The target is a histidine kinase/HSP90-like ATPase domain-containing protein from Streptomyces.

Target sequence: MLLVVSELVTNVLRHAAHSPVTDVGITVATGQLVVSVADAEPRLPELTDDRMGAGLRMVAELAAGYDGDLSAEPAVDHDGKVVLVRFQIPS

Starting nanobody, numbered sequentially along the chain: QVQLQESGGGLVQAGGSLRLSCAASGNTSSLDSMGWYRQAPGKEREFVAGIRGSRTRYADSVKGRFTISRDNAKNTVYLQMNSLKPEDTAVYYCAARSFTEFKTYWGQGTQVTVSS

The structures and binding effects described here, however plausible, are computed predictions and have not been measured.

## Variant 1

Q: Would S33R+T100V+E101L+F102L tighten or loosen the binder's grip on the target?

A: Tighten it, by prediction. In CDR1, R33 keeps serine's contacts with target V76 and D77 and adds salt bridges to target D23 and D77. In CDR3, V100 gains a backbone hydrogen bond to target T27. L101 trades a faint contact with target R86 for light ones around A29 and V34, while L102 stays against target G25, T27 and V34, gaining I26 and losing S36 and L84. Positive charge plausibly suits the aspartates, and leucine the largely uncharged strands, though no mutation can be credited alone. This becomes the working design.

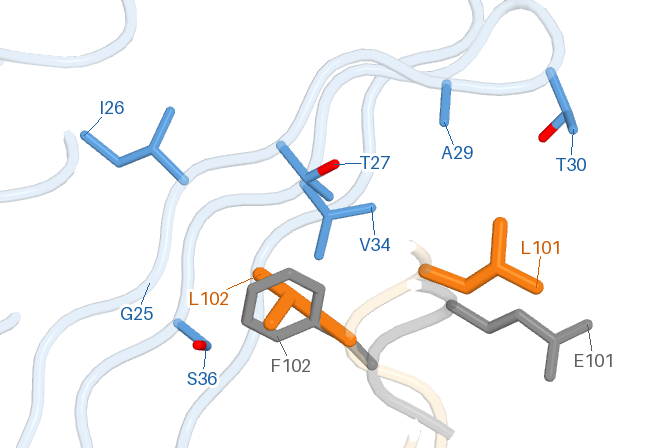
F102L and E101L near target T27, A29 and V34, with old side chains gray, new ones orange and target residues blue. Throughout, dashed lines are the polar contacts of just the one model drawn; only those that persist from model to model count as bonds in the text.

## Variant 2

Q: Is R57A+F99S something I'd regret ordering, binding-wise?

A: No, predicted binding improves. In CDR2, A57 rests against target H78 just as arginine did, and CDR3 position 99 has no lasting contact before or after. Binder L102 gains a backbone hydrogen bond to target R86, so CDR3 may settle more favorably, but the two mutations' roles cannot be separated. Both carry forward.

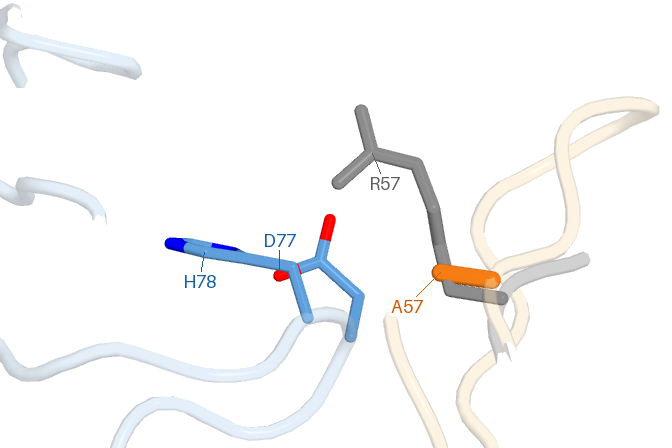
R57A beside target D77 and H78.

## Variant 3

Q: Does the G35Y+I51V+L101N+T104I variant enhance binding to the target?

A: No, it greatly reduces predicted binding. In the working design, G35 in CDR1 and I51 in CDR2 graze target V76 and D77, respectively. In CDR3, L101 skims the target strands and T104 hydrogen-bonds to target E73. The variant cannot be placed reliably, so its contacts are unknown. Tyrosine may be too large for the space glycine leaves. The working design is unchanged.

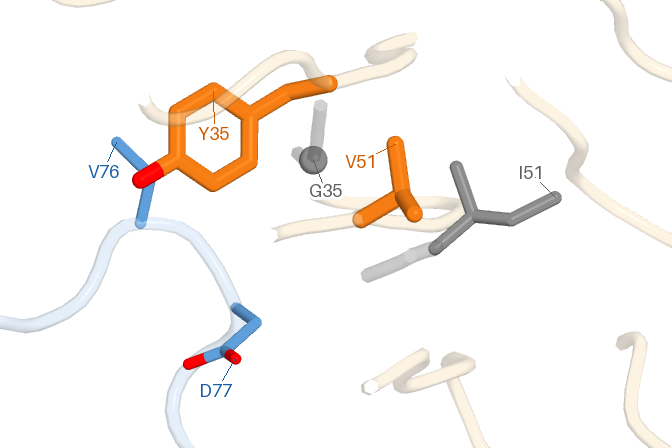
G35Y and I51V near target V76 and D77.

## Variant 4

Q: What does R52S+A57L+A95S+L102M do to the binder's affinity?

A: Lowers it sharply, as modelled. Serine at CDR2 position 52 still touches target D77 but cannot replace arginine's salt bridge to D23. Binder L57 and S95 keep their partners, while M102 exchanges target I26 for S36. Hydrogen bonds from binder R97 to target S36 and from binder V100 to target T27 also disappear. The missing charge pair is one plausible cause, and none of these mutations is kept.

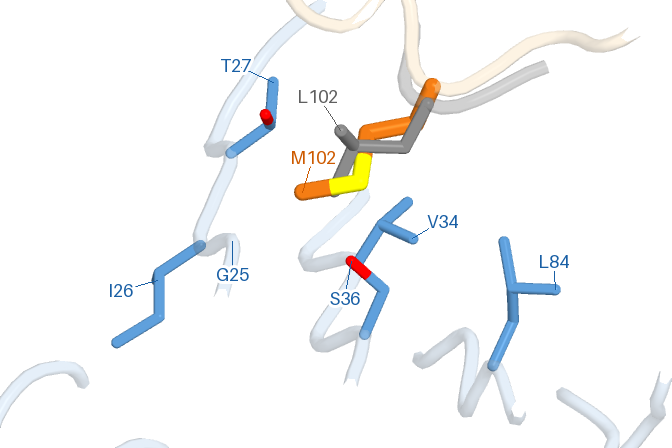
L102M among target I26, T27, V34 and S36.

## Variant 5

Q: Would L31I tighten or loosen the grip?

A: Neither, likely: predicted binding is about the same. This CDR1 position makes no lasting target contact with either of these similar side chains. Binder L102 loses its backbone hydrogen bond to target R86, apparently at little cost. The working design retains L31.

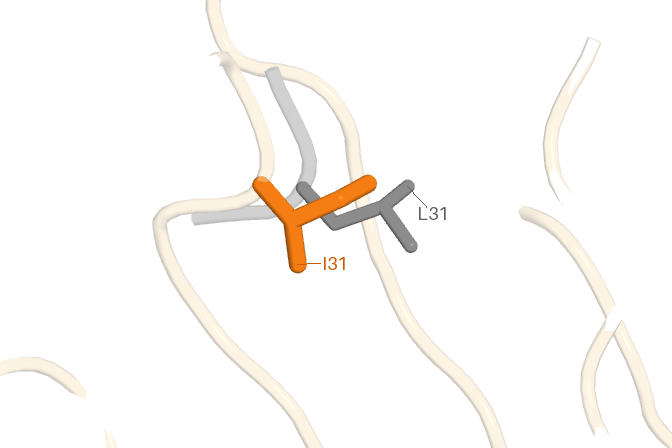
L31I, with no target residue close enough to draw.

## Variant 6

Q: Would I regret ordering R33F+R97T?

A: Probably; binding is expected to get much worse. R33 in CDR1 pairs with target D23, while R97 in CDR3 pairs with target E73 and hydrogen-bonds to S36. Neither phenylalanine nor threonine can form a salt bridge, which may explain why no dependable binding arrangement emerges. Both arginines stay.

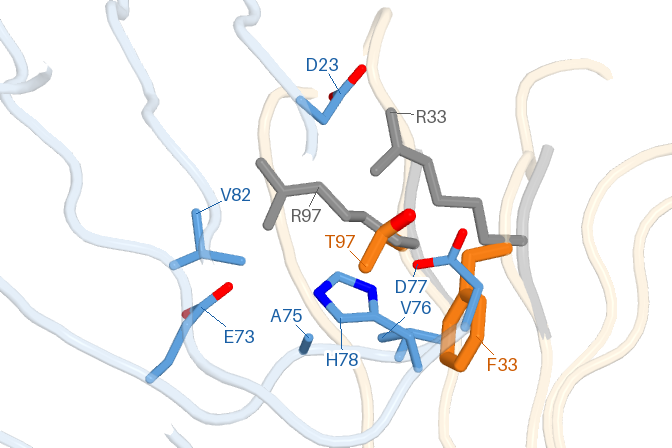
R97T and R33F, overlaid on the earlier design's pose, near target D23, E73 and V76.

## Variant 7

Q: Does G50A+L102M enhance binding?

A: No, computed binding falls steeply. The added methyl group at CDR2 position 50 presses against target D77, binder R52 switches its salt bridge from target D23 to D77, and binder A57 loses target H78. M102 again swaps target I26 for S36, whose hydrogen bond with binder R97 is lost. Crowding in CDR2, a poorer fit of methionine, or both could be responsible. Neither mutation is adopted.

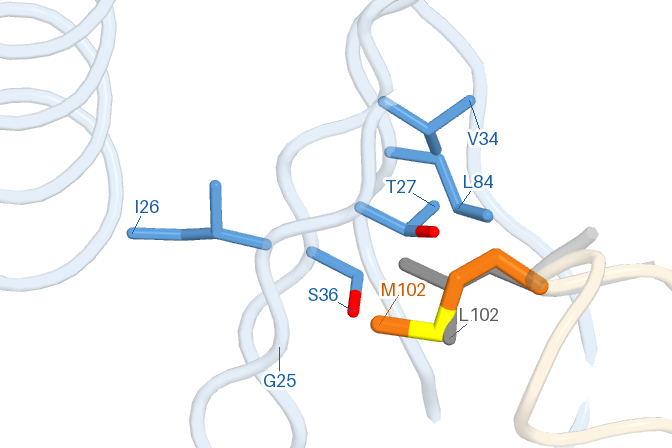
L102M beside target I26, T27, V34 and S36.

## Variant 8

Q: What does G50N+I51P+L102N+K103Y do to affinity?

A: Lowers predicted affinity a great deal. Binder G50 and I51 originally brush target D77, L102 lies against target T27 and V34, and K103 grazes target R86. The variant's placement is too uncertain to read new contacts. Proline may distort the strand entering CDR2, and polar N102 may suit leucine's site poorly. The working design stands.

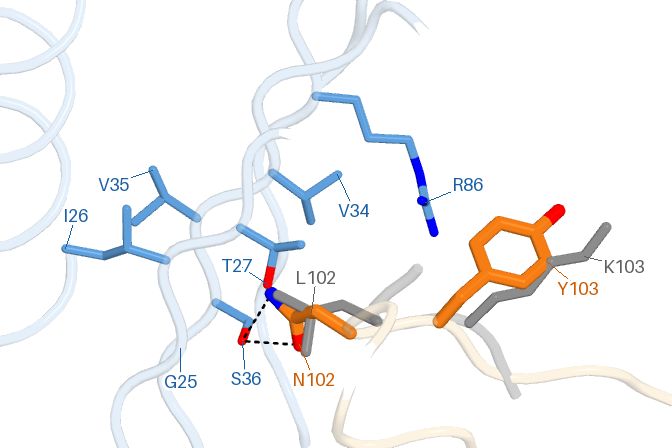
L102N and K103Y near target T27, V34 and R86.

## Variant 9

Q: Would T104I by itself tighten or loosen the grip?

A: Tighten it, according to the prediction. This CDR3 position gives up its hydrogen bond to target E73 but stays against V76, a natural partner for nonpolar isoleucine. Framework Y37 moves its hydrogen bond from the backbone of target A75 to that of V76, and also leans on that valine. Binder R97 trades its hydrogen bond to target S36 for one to the P74 backbone. A snugger fit around this target segment seems to outweigh the losses.

T104I joins the working design. Its result suggests that variant 3 suffers from its other mutations or from their combination.

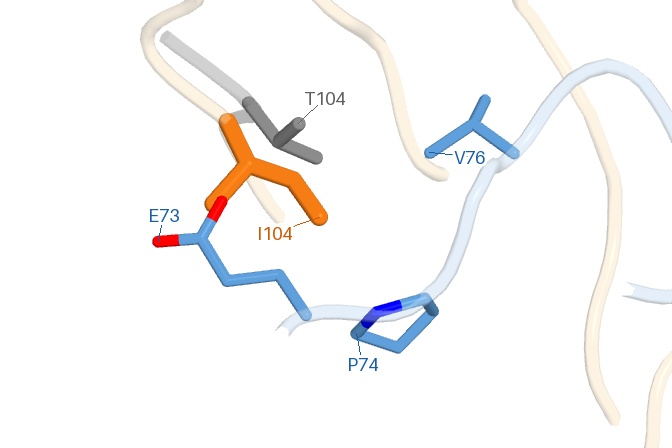
T104I beside target E73, P74 and V76.

## Variant 10

Q: Is R33V+A95L+A96P+V100L an order I'd regret?

A: Probably; modelled binding is far weaker. Valine cannot keep R33's salt bridge to target D23. In CDR3, A95 and A96 lie by target V76, where leucine could crowd and proline could strain the binder's backbone. V100 only brushes target T27 and A29 beforehand. Without a trustworthy complex these remain guesses, and nothing carries forward.

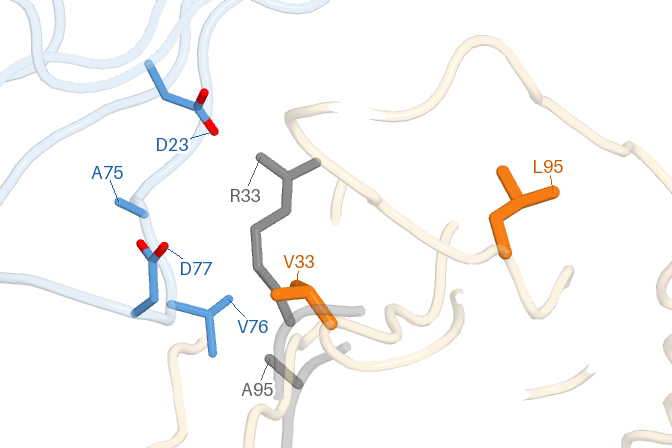
R33V and A95L near target D23, V76 and D77.

## Variant 11

Q: Does the S29F+S54V variant enhance binding?

A: No, it reduces predicted binding. Neither CDR1 position 29 nor CDR2 position 54 holds a steady target contact, whether as serine or as a nonpolar replacement. Binder I104 even gains a contact with target P74, so the contacts do not explain the decline. Both serines remain.

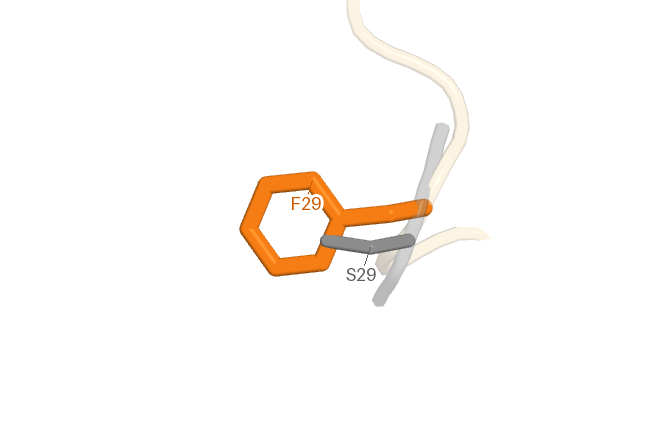
S29F, with no target residue near enough to show.

## Variant 12

Q: What does R97Y do to the binder's affinity?

A: It is predicted to lower it greatly. Tyrosine lies against target V76 but loses arginine's salt bridge to E73 and hydrogen bond to the P74 backbone. Binder Y37 also slips from target V76 back to A75. This single mutation suggests that an aromatic ring cannot substitute for arginine's charge and reach at this CDR3 position. R97 stays.

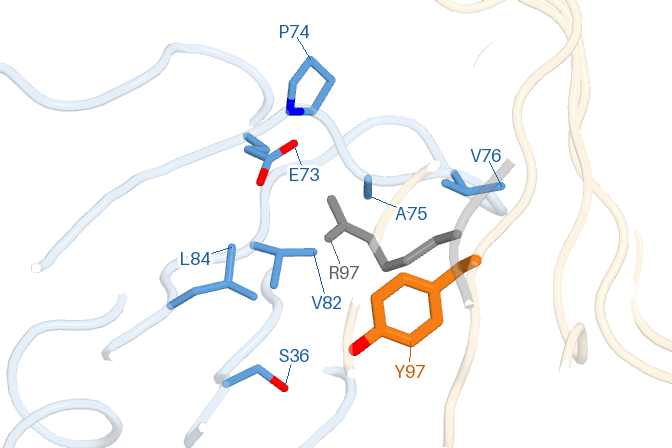
R97Y among target E73, P74 and V76.

## Variant 13

Q: Would R33W+G35A+I51V+R52K tighten or loosen the grip?

A: Loosen it considerably, as computed. Binder R33 and R52 both pair with target D23, while G35 and I51 skim the target's V76–D77 loop. Tryptophan removes one charge, and lysine keeps the other with a shorter reach. That may undermine the pairing, but no reliable structure shows which mutation matters. All four are left behind.

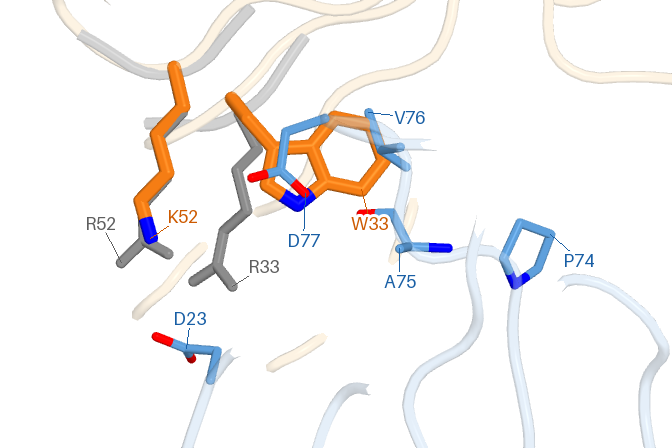
R33W and R52K, overlaid on the earlier design's pose, near target D23 and D77.

## Variant 14

Q: Binding-wise, would I regret ordering R33L?

A: Probably; predicted binding gets much worse. Leucine touches target V76 and D77, but the salt bridge to D23 is gone. Binder Y37 also loses target V76, and binder L101 loses target A29. Nonpolar contact appears to be a poor exchange for positive charge where CDR1 faces two aspartates. R33 is retained.

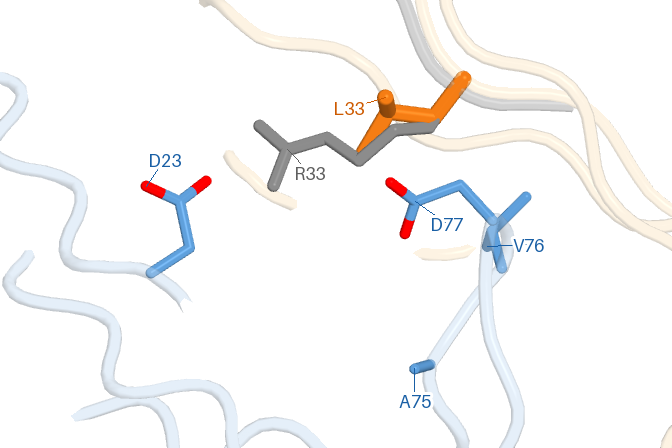
R33L beside target D23, V76 and D77.

## Variant 15

Q: Does A95W enhance binding to the target?

A: No, it is expected to reduce binding severely. At the base of CDR3, alanine's methyl group already meets target V76. With tryptophan, the binder finds no convincing position on the target, most likely because the large ring takes up space that the valine needs. The working design keeps A95.

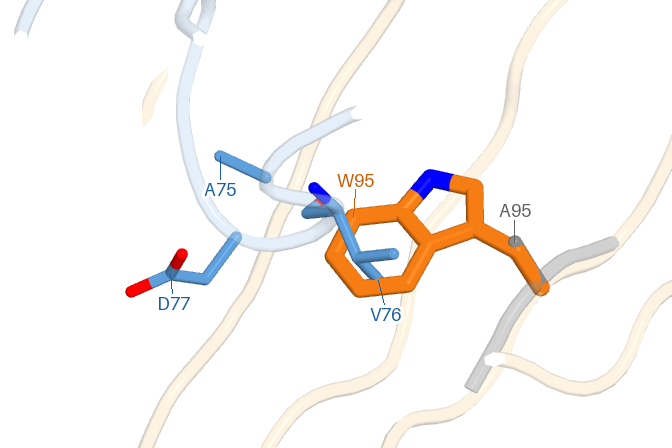
A95W, overlaid on the earlier design's pose, near target A75, V76 and D77.

## Variant 16

Q: What does R33S+L101E do to affinity?

A: Lowers it substantially, by prediction. Both mutations restore starting residues. S33 touches target V76 but loses D23 and D77. In the working design, L101 fits against target A29, Q32 and V34 and makes backbone hydrogen bonds to T27 and R86. E101 merely grazes target R86, despite their opposite charges. Two separate patches lose contacts, so the blame cannot be divided. Neither reversal is kept.

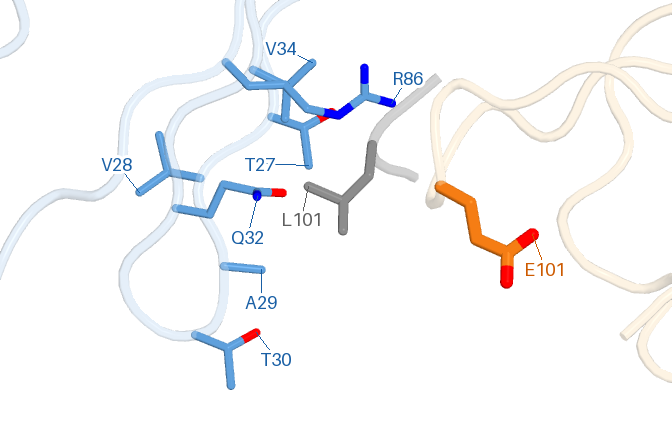
L101E near target T27, A29, Q32, V34 and R86.

## Variant 17

Q: Would R33K+G50Q+A95P+S99F tighten or loosen the grip?

A: Loosen it greatly, as modelled. Lysine preserves the charge facing target D23, but Q50 adds bulk beside target D77, P95 constrains the binder's backbone by target V76, and F99 enlarges a residue that skims target T27. No dependable complex forms to distinguish these possibilities. The working design is unchanged.

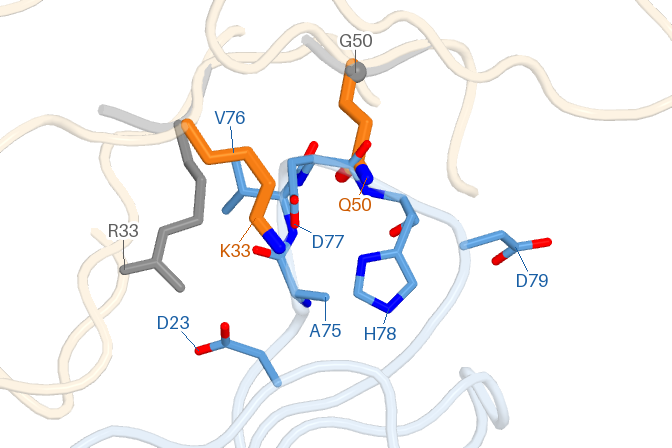
R33K and G50Q, overlaid on the earlier design's pose, near target D23, V76 and D77.

## Variant 18

Q: Is G35M+G50Y+R97V+L102T something I'd regret ordering?

A: Probably; computed binding is far poorer. Two binder glycines beside target V76 become bulky, V97 cannot form a salt bridge with target E73, and T102 offers less nonpolar surface to target T27, V34 and L84. Any of these could contribute, as the new contacts cannot be established. None is adopted.

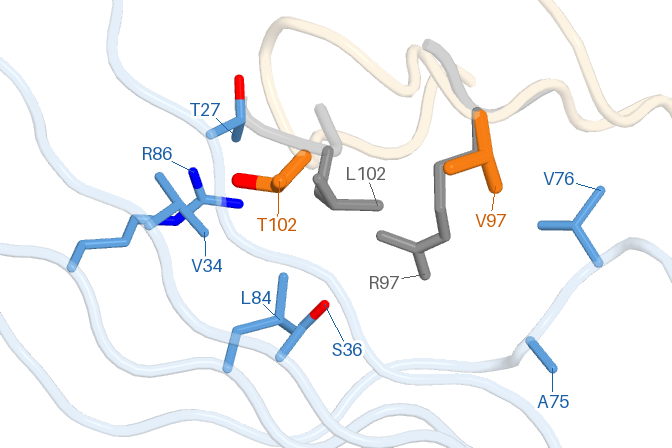
L102T and R97V, overlaid on the earlier design's pose, near target T27, V34, V76 and L84.

## Variant 19

Q: What does R52H+A96F do to the binder's affinity?

A: Predicted affinity drops sharply. Histidine, shorter than arginine and usually neutral, still touches target D77 but loses the salt bridge to D23. F96 lacks even alanine's faint contact with target V76, and binder L101 loses target A29 and Q32. A new salt bridge between binder R33 and target D77 apparently fails to compensate. Either mutation could be at fault, and neither is kept.

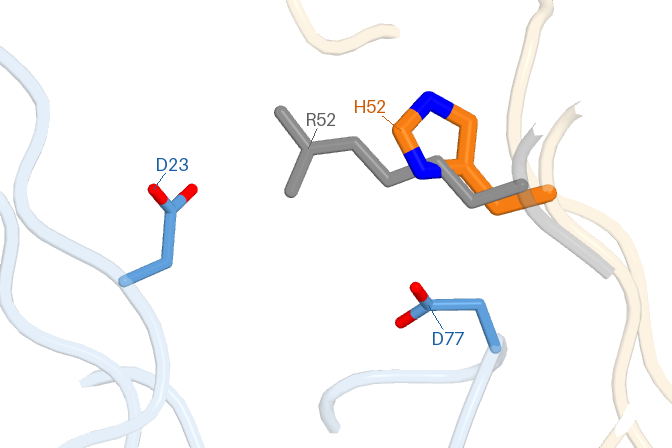
R52H beside target D23 and D77.

## What this target wants

The best design overall is variant 9, predicted to bind far better than the start and with a confidently modelled interface. It carries S33R+R57A+F99S+T100V+E101L+F102L+T104I.

Final sequence: QVQLQESGGGLVQAGGSLRLSCAASGNTSSLDRMGWYRQAPGKEREFVAGIRGSRTAYADSVKGRFTISRDNAKNTVYLQMNSLKPEDTAVYYCAARSSVLLKIYWGQGTQVTVSS

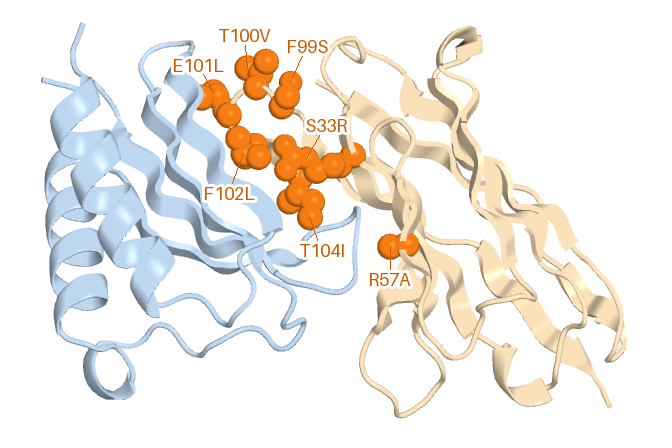
The whole final complex, with the target pale blue, the binder pale orange and side chains that differ from the start as orange spheres.

The predictions favor arginines facing the target's acidic residues: binder R33 and R52 at target D23 and D77, and binder R97 at target E73. Single mutations support this at positions 33 and 97, while the evidence at 52 comes only from combinations.

They also favor close, mostly nonpolar packing around the target's P74–D79 segment. Binder Y37, A95 and I104 surround target V76, with isoleucine preferred to threonine at 104. Framework W106 meets target P74, and framework F47 covers target D77 to D79, although neither is varied here. On the target's strands, binder L101 and L102 supply nonpolar contact around target T27, A29, V34 and L84.

The predictions argue against removing those arginines or placing a bulky residue at binder position 95. Less certainly, because the mutations come in groups, they also disfavor enlarging binder G35 or G50, replacing the two CDR3 leucines with polar residues, using methionine at 102, and introducing proline at 51, 95 or 96.